# Side-chain edits in a minibinder against a Priestia DUF3231 protein

The target was a DUF3231 family protein from Priestia, or possibly one domain of it. Its site was largely helical, with a hydrophobic surface accompanied by polar side chains and an acidic loop.

Target sequence: MTTHPTQLTSAEIACIWTNYMQDSMSKCVLSYFLQTVEDEDIRPLIQWAYDISCTHIEELTTLFQKEQIPLPTGFTDEDVNVNAPRLYTDAFMLNYLSHMTRVGMLGYSGFTS

Starting minibinder, 69 residues: MSEQEKFLRRYTRLMLRHADKGADDFDDEDVDKIAKMLFGGEGPEEEFEGMTLKETVEKALKFFRKQNN

Backbone model:
């Protein structure tokens, strides 16, 4: 039996756990995009997404601590080689970011809502 | 115009540029309408799943043209 009084249901815990995993993975991918993007007009968009992922990780970390739920390991800088040869086109990076925006990972899904 | 809306205008122009859809052929007002199709929920979100950048932009332009007819 758990001894801490969490306000979250099992489904809510799974959701914030999944969000943490997704944000930590996105941080890794976006750090690689920052090193490899060629169109410098795209770099600010990648930086913006990277900063949001960092902020979400901080917010979720605080929530895990408040609810006394163990912090997931997640993905770290050890999971990405930012110096790897360029694998993705700038078009791919733009599309990746647009998909993240539409599914709400970046917090801008409310642009018109 | 909010900073978010200005940011998404620039984003949309970059998507048009990298999809080879004539980013300079659209004025700012039309780009903002296209941005709403891409990001603002005025097009169905599921309609973009699994698409390349070119396919995504082409679909958004179809929605844009329907709204302007």
């Amino acid at each position: 039996m758990t001894t801490h009084p969490t306000q979250l249901t099992s489904a809510e815990i799974a959701c914030i756990w999944t969000n943490y995993m997704q944000d930590s993975m996105s941080k890794c991918v976006l750090s690689y995009f920052l090193q490899t993007v060629e169109d410098e007009d795209i770099r600010p968009l990648i930086q913006w997404a990277y900063d949001i992922s960092c902020t979400h990780i901080e917010e979720l970390t605080t929530l895990f601590q408040k609810e006394q739920i163990p912090l997931p390991t997640g993905f770290t800088d050890e999971d990405v080689n930012v110096n790897a040869p360029r694998l993705y086109t700038d078009a791919f990076m733009l599309n990746y970011l647009s998909h993240m925006t539409r599914v709400g990972m970046l917090g801008y899904s409310g642009f018109t809502s | 115009m909010s900073e978010q809306e200005k940011f998404l205008r620039r984003y949309t122009r970059l998507m048009l540029r990298h999809a080879d859809k004539g980013a300079d052929d659209f004025d700012d007002e039309d780009v903002d309408k296209i941005a709403k199709m891409l990001f603002g929920g005025e097009g169905p979100e599921e309609e973009f799943e699994g698409m390349t950048l070119k396919e995504t932009v082409e679909k958004a332009l179809k929605f844009f043209r329907k709204q302007n007819n």

The binder's first helix lay against target I42, L45, W48, L94 and L97 and reached the acidic D39 and D41. Its second and third helices and their connecting loop met the target between A91 and R102. All structures, and all gains, losses and ties, were computed rather than measured. Each step was compared with the parent sequence, the best design up to that point.

## 1. L38D

L38D was predicted to diminish binding sharply. Binder L38, in the second helix, had only grazed target R102, and the variant could not be placed reliably. So little contact hardly explained the loss; a charge here may have disturbed the binder's own hydrophobic packing.

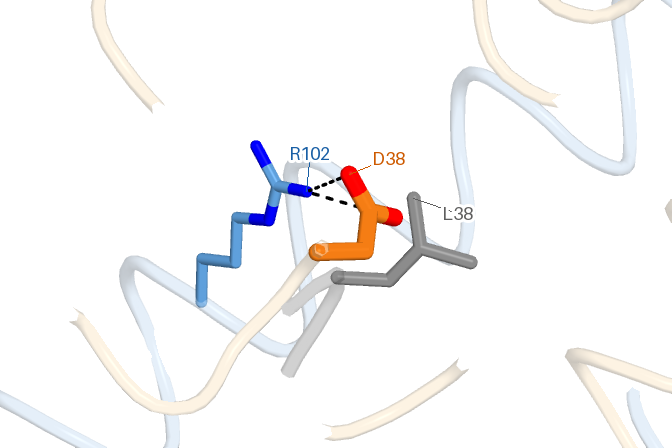
Binder edit L38D beside target R102, with the old side chain gray, the new one orange and the target residue blue. Throughout, dashed lines are the polar contacts of just the one model drawn; the text follows the consensus of the predictions, so the two can differ.

## 2. F7V, L14F, M15H, L38W

Together, F7V, L14F, M15H and L38W ranked far lower. In the parent's first helix, F7 had rested on target L45 and W48, L14 on D41, I42, L45 and L94, and M15 on S98. No dependable binding geometry emerged, perhaps because so much of this face was reshaped at once.

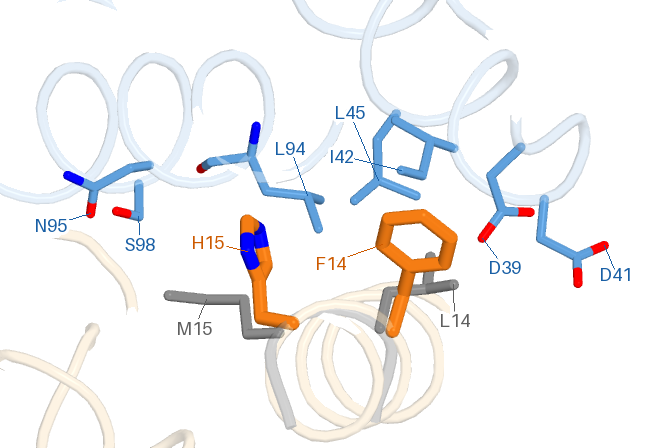
L14F and M15H, overlaid on the parent's pose, near target I42, L45, L94 and S98.

## 3. F48D

F48D left predicted binding essentially unchanged. This binder loop position lost its contact with target R102, while binder L8 moved from target F111 to Y108. The ring appeared dispensable, but the parent sequence was kept.

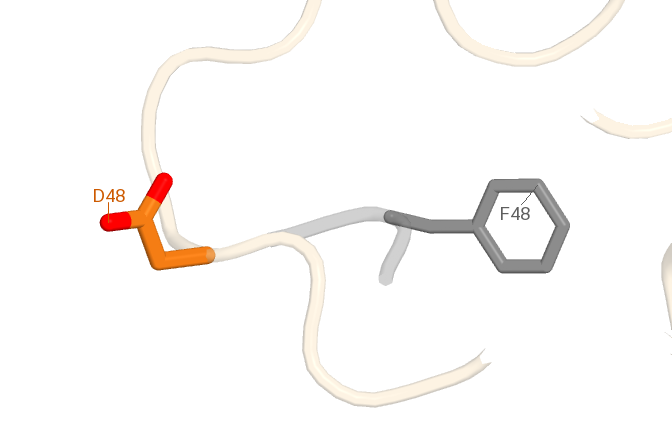
F48D, with the old binder overlaid on the new pose and no target residue near enough to draw.

## 4. F7M

F7M came out level in the prediction and was not retained. Methionine kept the contacts with target L45 and W48, although the binder shifted and its L8 left target F111. A flexible hydrophobic chain apparently could stand in for the ring.

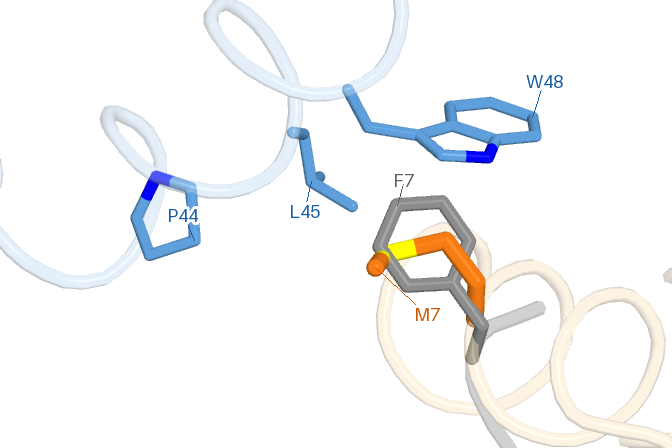
F7M beside target P44, L45 and W48.

## 5. Q4W, L14F, H18Y, E49F

The variant with Q4W, L14F, H18Y and E49F was predicted to bind worse. Binder H18 had hydrogen-bonded to target D39 and, like L14, lain against I42 and L94. Larger rings may have crowded this patch, but the variant's placement was uncertain and no single edit could be blamed.

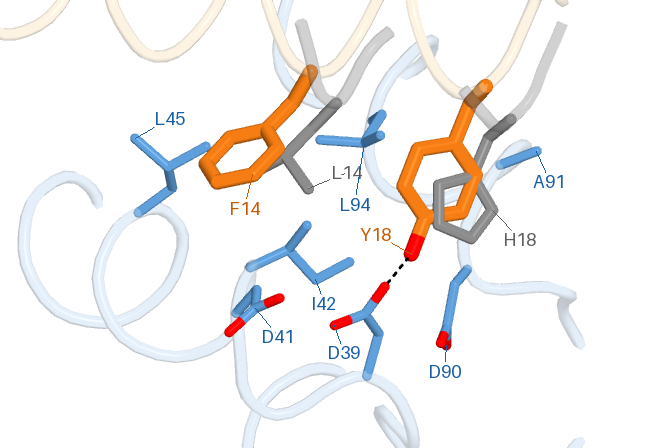
H18Y and L14F near target D39, I42, L45 and L94.

## 6. E5K

E5K had no appreciable effect on predicted binding and was set aside. Glutamate in the binder's first helix had leaned on target F111, whereas lysine found no lasting partner, suggesting that this contact contributed little.

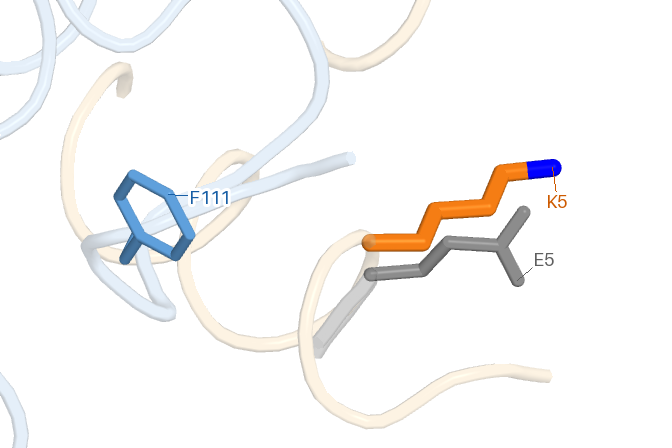
E5K beside target F111.

## 7. Y11L

Y11L was predicted to boost binding greatly, and the variant became the parent sequence. From the middle of the first helix, tyrosine had contacted target L45, L94, L97 and S98, hydrogen-bonding to the backbone of L94, L97 and S98. Leucine kept only L45 and L97, while binder Q4 newly reached target W48 and F7 reached L106.

A compact aliphatic side chain probably fitted between the target leucines more comfortably and let the helix settle. Burying a hydroxyl also means stripping away its water, a cost that hydrogen bonds do not always repay.

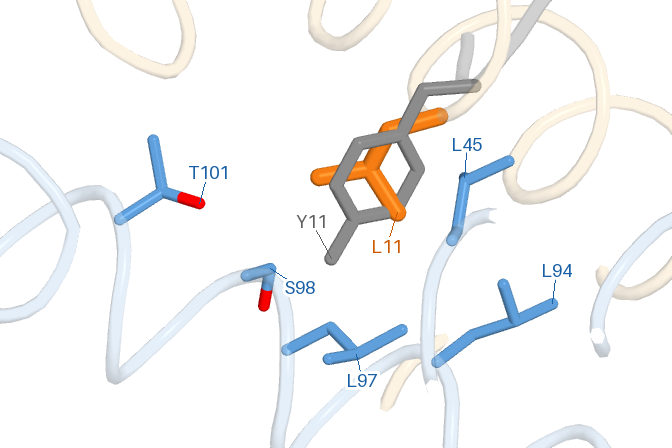
Y11L among target L45, L94, L97, S98 and T101.

## 8. Q4W

Q4W ranked alongside the new parent sequence and was not adopted. Near the start of the first helix, tryptophan kept glutamine's contact with target W48 and added T101 and L106. The broader footprint brought no predicted benefit.

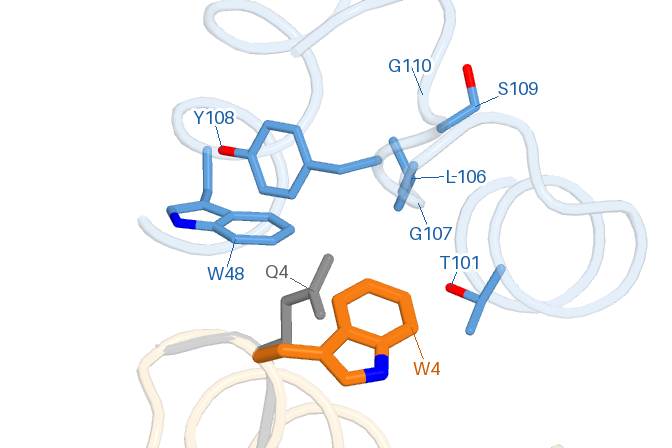
Q4W near target W48, T101 and L106.

## 9. K36E, E49K, L53I, T56I

The combination of K36E, E49K, L53I and T56I came out far behind in the prediction. In the binder's third helix, I53 kept target L94 and N95 but lost A91, and position 56 lost its faint contact with N95 and R102. Neither charge reversal involved a stable target contact. These modest differences did not readily explain so large a drop.

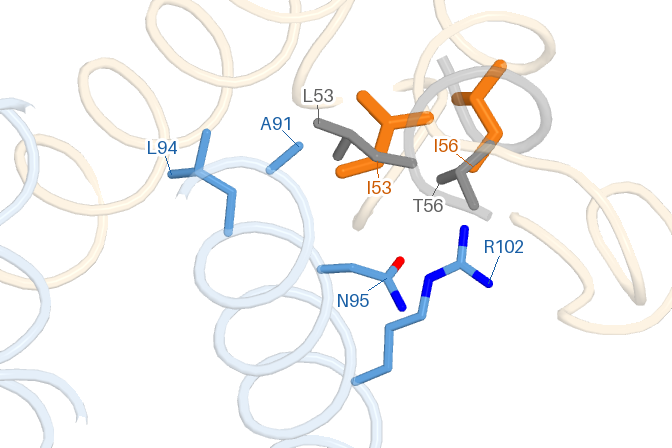
L53I and T56I near target A91, L94, N95 and R102.

## 10. L8E

With L8E, the binder was predicted to bind about equally well, and the parent sequence stood. Glutamate settled against target T101, which leucine had only brushed, while binder Q4 lost target W48. This first-helix position evidently tolerated a charge.

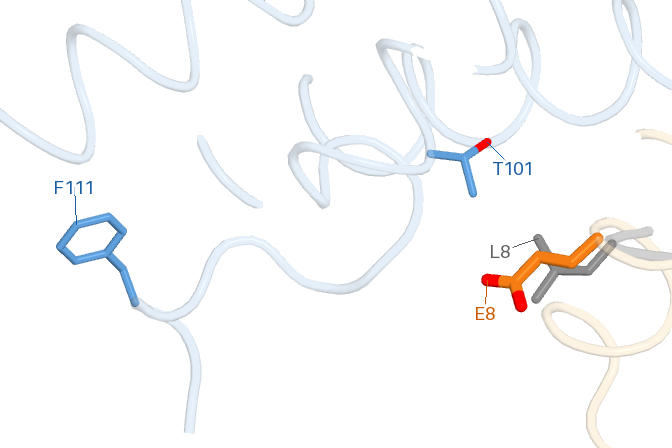
L8E with target T101 and F111.

## 11. E3Y, L11V, H18P, L53W

E3Y, L11V, H18P and L53W were jointly predicted to diminish binding severely. Binder L11, H18 and L53 had all sat against hydrophobic target residues, and the variant yielded no trustworthy arrangement. Proline may have disrupted the first helix, and valine may have been too short to bridge target L45 and L97, but neither effect was isolated.

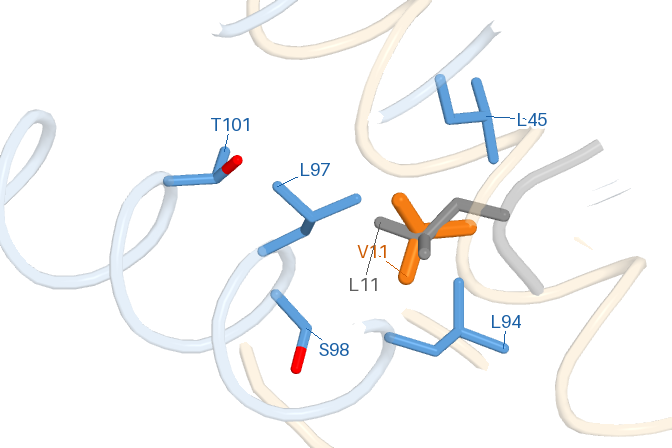
L11V among target L45, L94 and L97.

## 12. K6E, L8E, R10E, H18K

Combining K6E, L8E, R10E and H18K gave a design that ranked lower. Binder K18 formed salt bridges with target D39 and D41, but binder R17 lost its own to the same residues, and histidine's contact with target I42 disappeared. Position 10 moved from target L45 to W48, which E6 also reached. The added acids and the competing lysine may have seated the first helix less favorably.

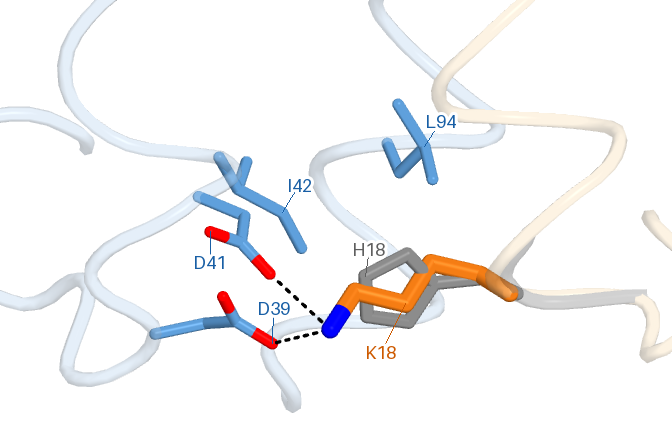
H18K near target D39, D41, I42 and L94, with the old binder overlaid on the new pose.

## 13. E49K

E49K was neutral in the prediction and was not kept. Neither side chain at this loop position engaged the target steadily, although binder Q4 lost target W48. This edit alone was therefore unlikely to explain step 9.

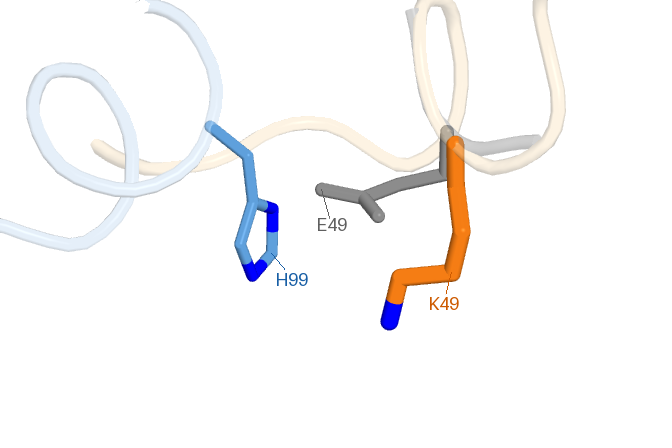
E49K near target H99.

## 14. L8E, M37V, G43I, E45P

The set L8E, M37V, G43I and E45P came out ahead in the prediction, and all four edits entered the parent sequence. In the binder's loop, P45 rested against target R102, which glutamate had scarcely reached. Binder E8 contacted target T101 and T56 gained a hydrogen bond to N95, while V37 and I43 had no regular target partners. Proline may have stiffened the loop in a useful shape, but only L8E had been tested alone, with a neutral result.

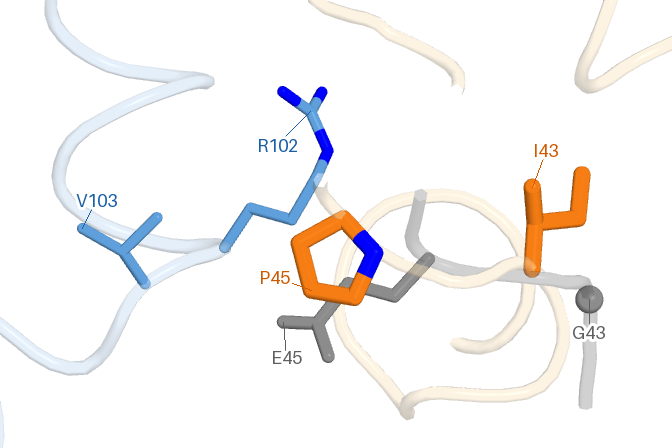
E45P and G43I near target R102 and V103.

## 15. L11Y

The reversion L11Y was predicted to bind far worse. Tyrosine regained its backbone hydrogen bonds to target L94, L97 and S98, yet binder L38 lost its backbone hydrogen bond to target R102, and P45 also lost R102. As in step 7, leucine was favored, plausibly because the bulkier ring kept other parts of the binder from seating.

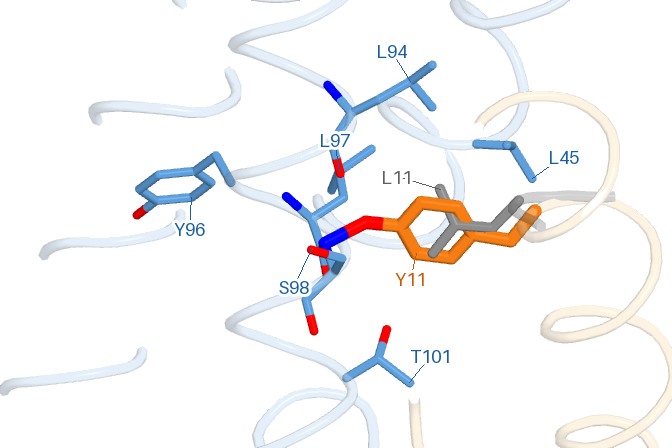
L11Y among target L45, L94, L97 and S98.

## 16. L53F

L53F tied with the parent sequence in the ranking and was not carried forward. Phenylalanine covered target A91, L94 and N95 just as leucine had, suggesting room for a larger hydrophobic group on the third helix.

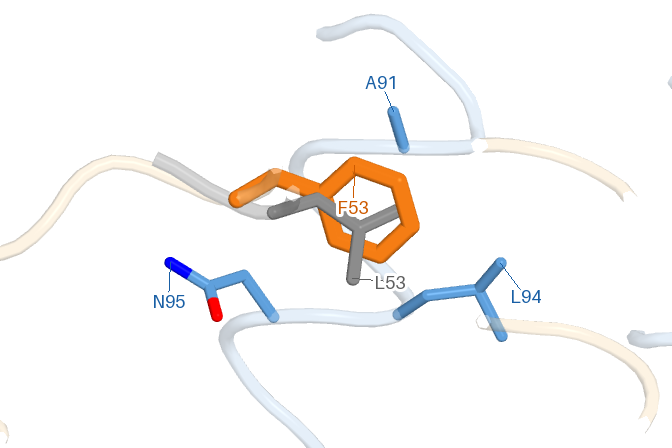
L53F against target A91, L94 and N95.

## 17. F7V, L11W, F48W, T52S

With F7V, L11W, F48W and T52S, the design ranked far lower. Binder W11 spread onto target W48, S98 and T101, while V7 lost L45 and L106. Binder R10, F39 and L53 also lost contacts, whereas the edited loop positions kept theirs. Excess bulk at position 11 would fit the tyrosine results, although the shorter V7 could have shared responsibility.

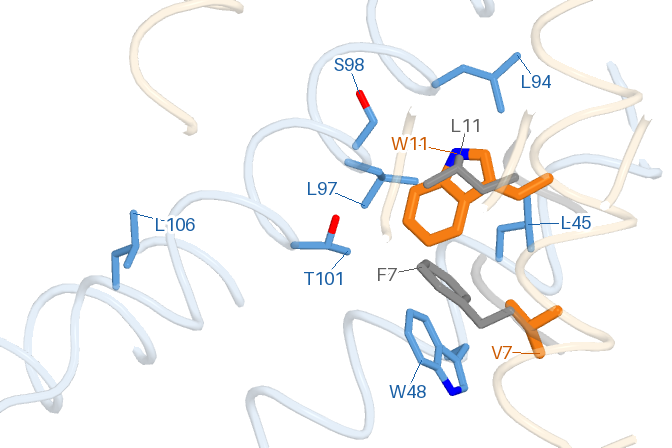
L11W and F7V near target L45, W48, L97 and L106.

## 18. Q4E, E5K, E8M, T56I

Q4E, E5K, E8M and T56I together made little difference to predicted binding, leaving the parent sequence in place. Binder M8 retained target T101, positions 4 and 5 remained marginal, and I56 gave up the hydrogen bond to target N95. That bond thus appeared nonessential in this background.

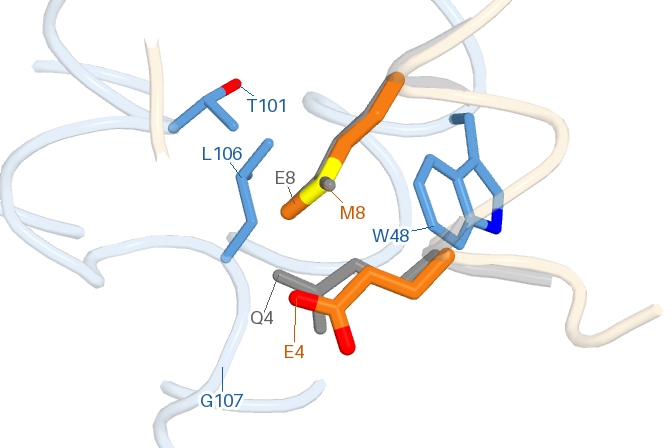
Q4E and E8M near target W48, T101, L106 and G107.

## The best design and what the target favors

The best design came from step 14 and carried L8E, Y11L, M37V, G43I and E45P. It ranked far higher than the start, and its interface was modelled with confidence.

Final sequence: MSEQEKFERRLTRLMLRHADKGADDFDDEDVDKIAKVLFGGEIPPEEFEGMTLKETVEKALKFFRKQNN

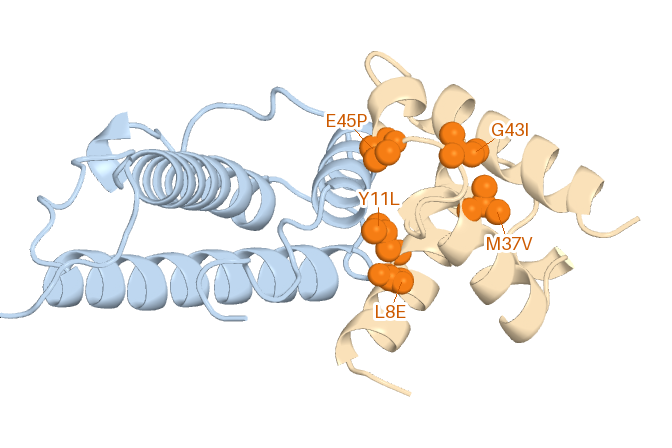
The final complex, with the target pale blue, the binder pale orange and side chains that differ from the start as orange spheres.

The predictions favored a hydrophobic first-helix face, with binder F7, L11 and L14 gathered around target L45. The clearest preference was for leucine at position 11, against target L45 and L97, while position 7 accepted methionine. Binder R17 supplied salt bridges to target D39 and D41, and H18 a hydrogen bond to D39, although neither was tested alone. Binder M15 and F39 covered target S98, leucine or phenylalanine at position 53 suited A91, L94 and N95, and the favored P45-containing loop lay against R102. Binder positions 4, 5, 8, 48 and 49 were comparatively permissive.

The predictions argued most directly against tyrosine at binder position 11 and aspartate in place of L38. Combined edits gave less specific warnings against tryptophan or valine at 11, valine at 7, phenylalanine at 14 and replacement of H18. Overall, they favored hydrophobic side chains of fitting size over extra bulk or extra hydrogen bonds at the center of the site.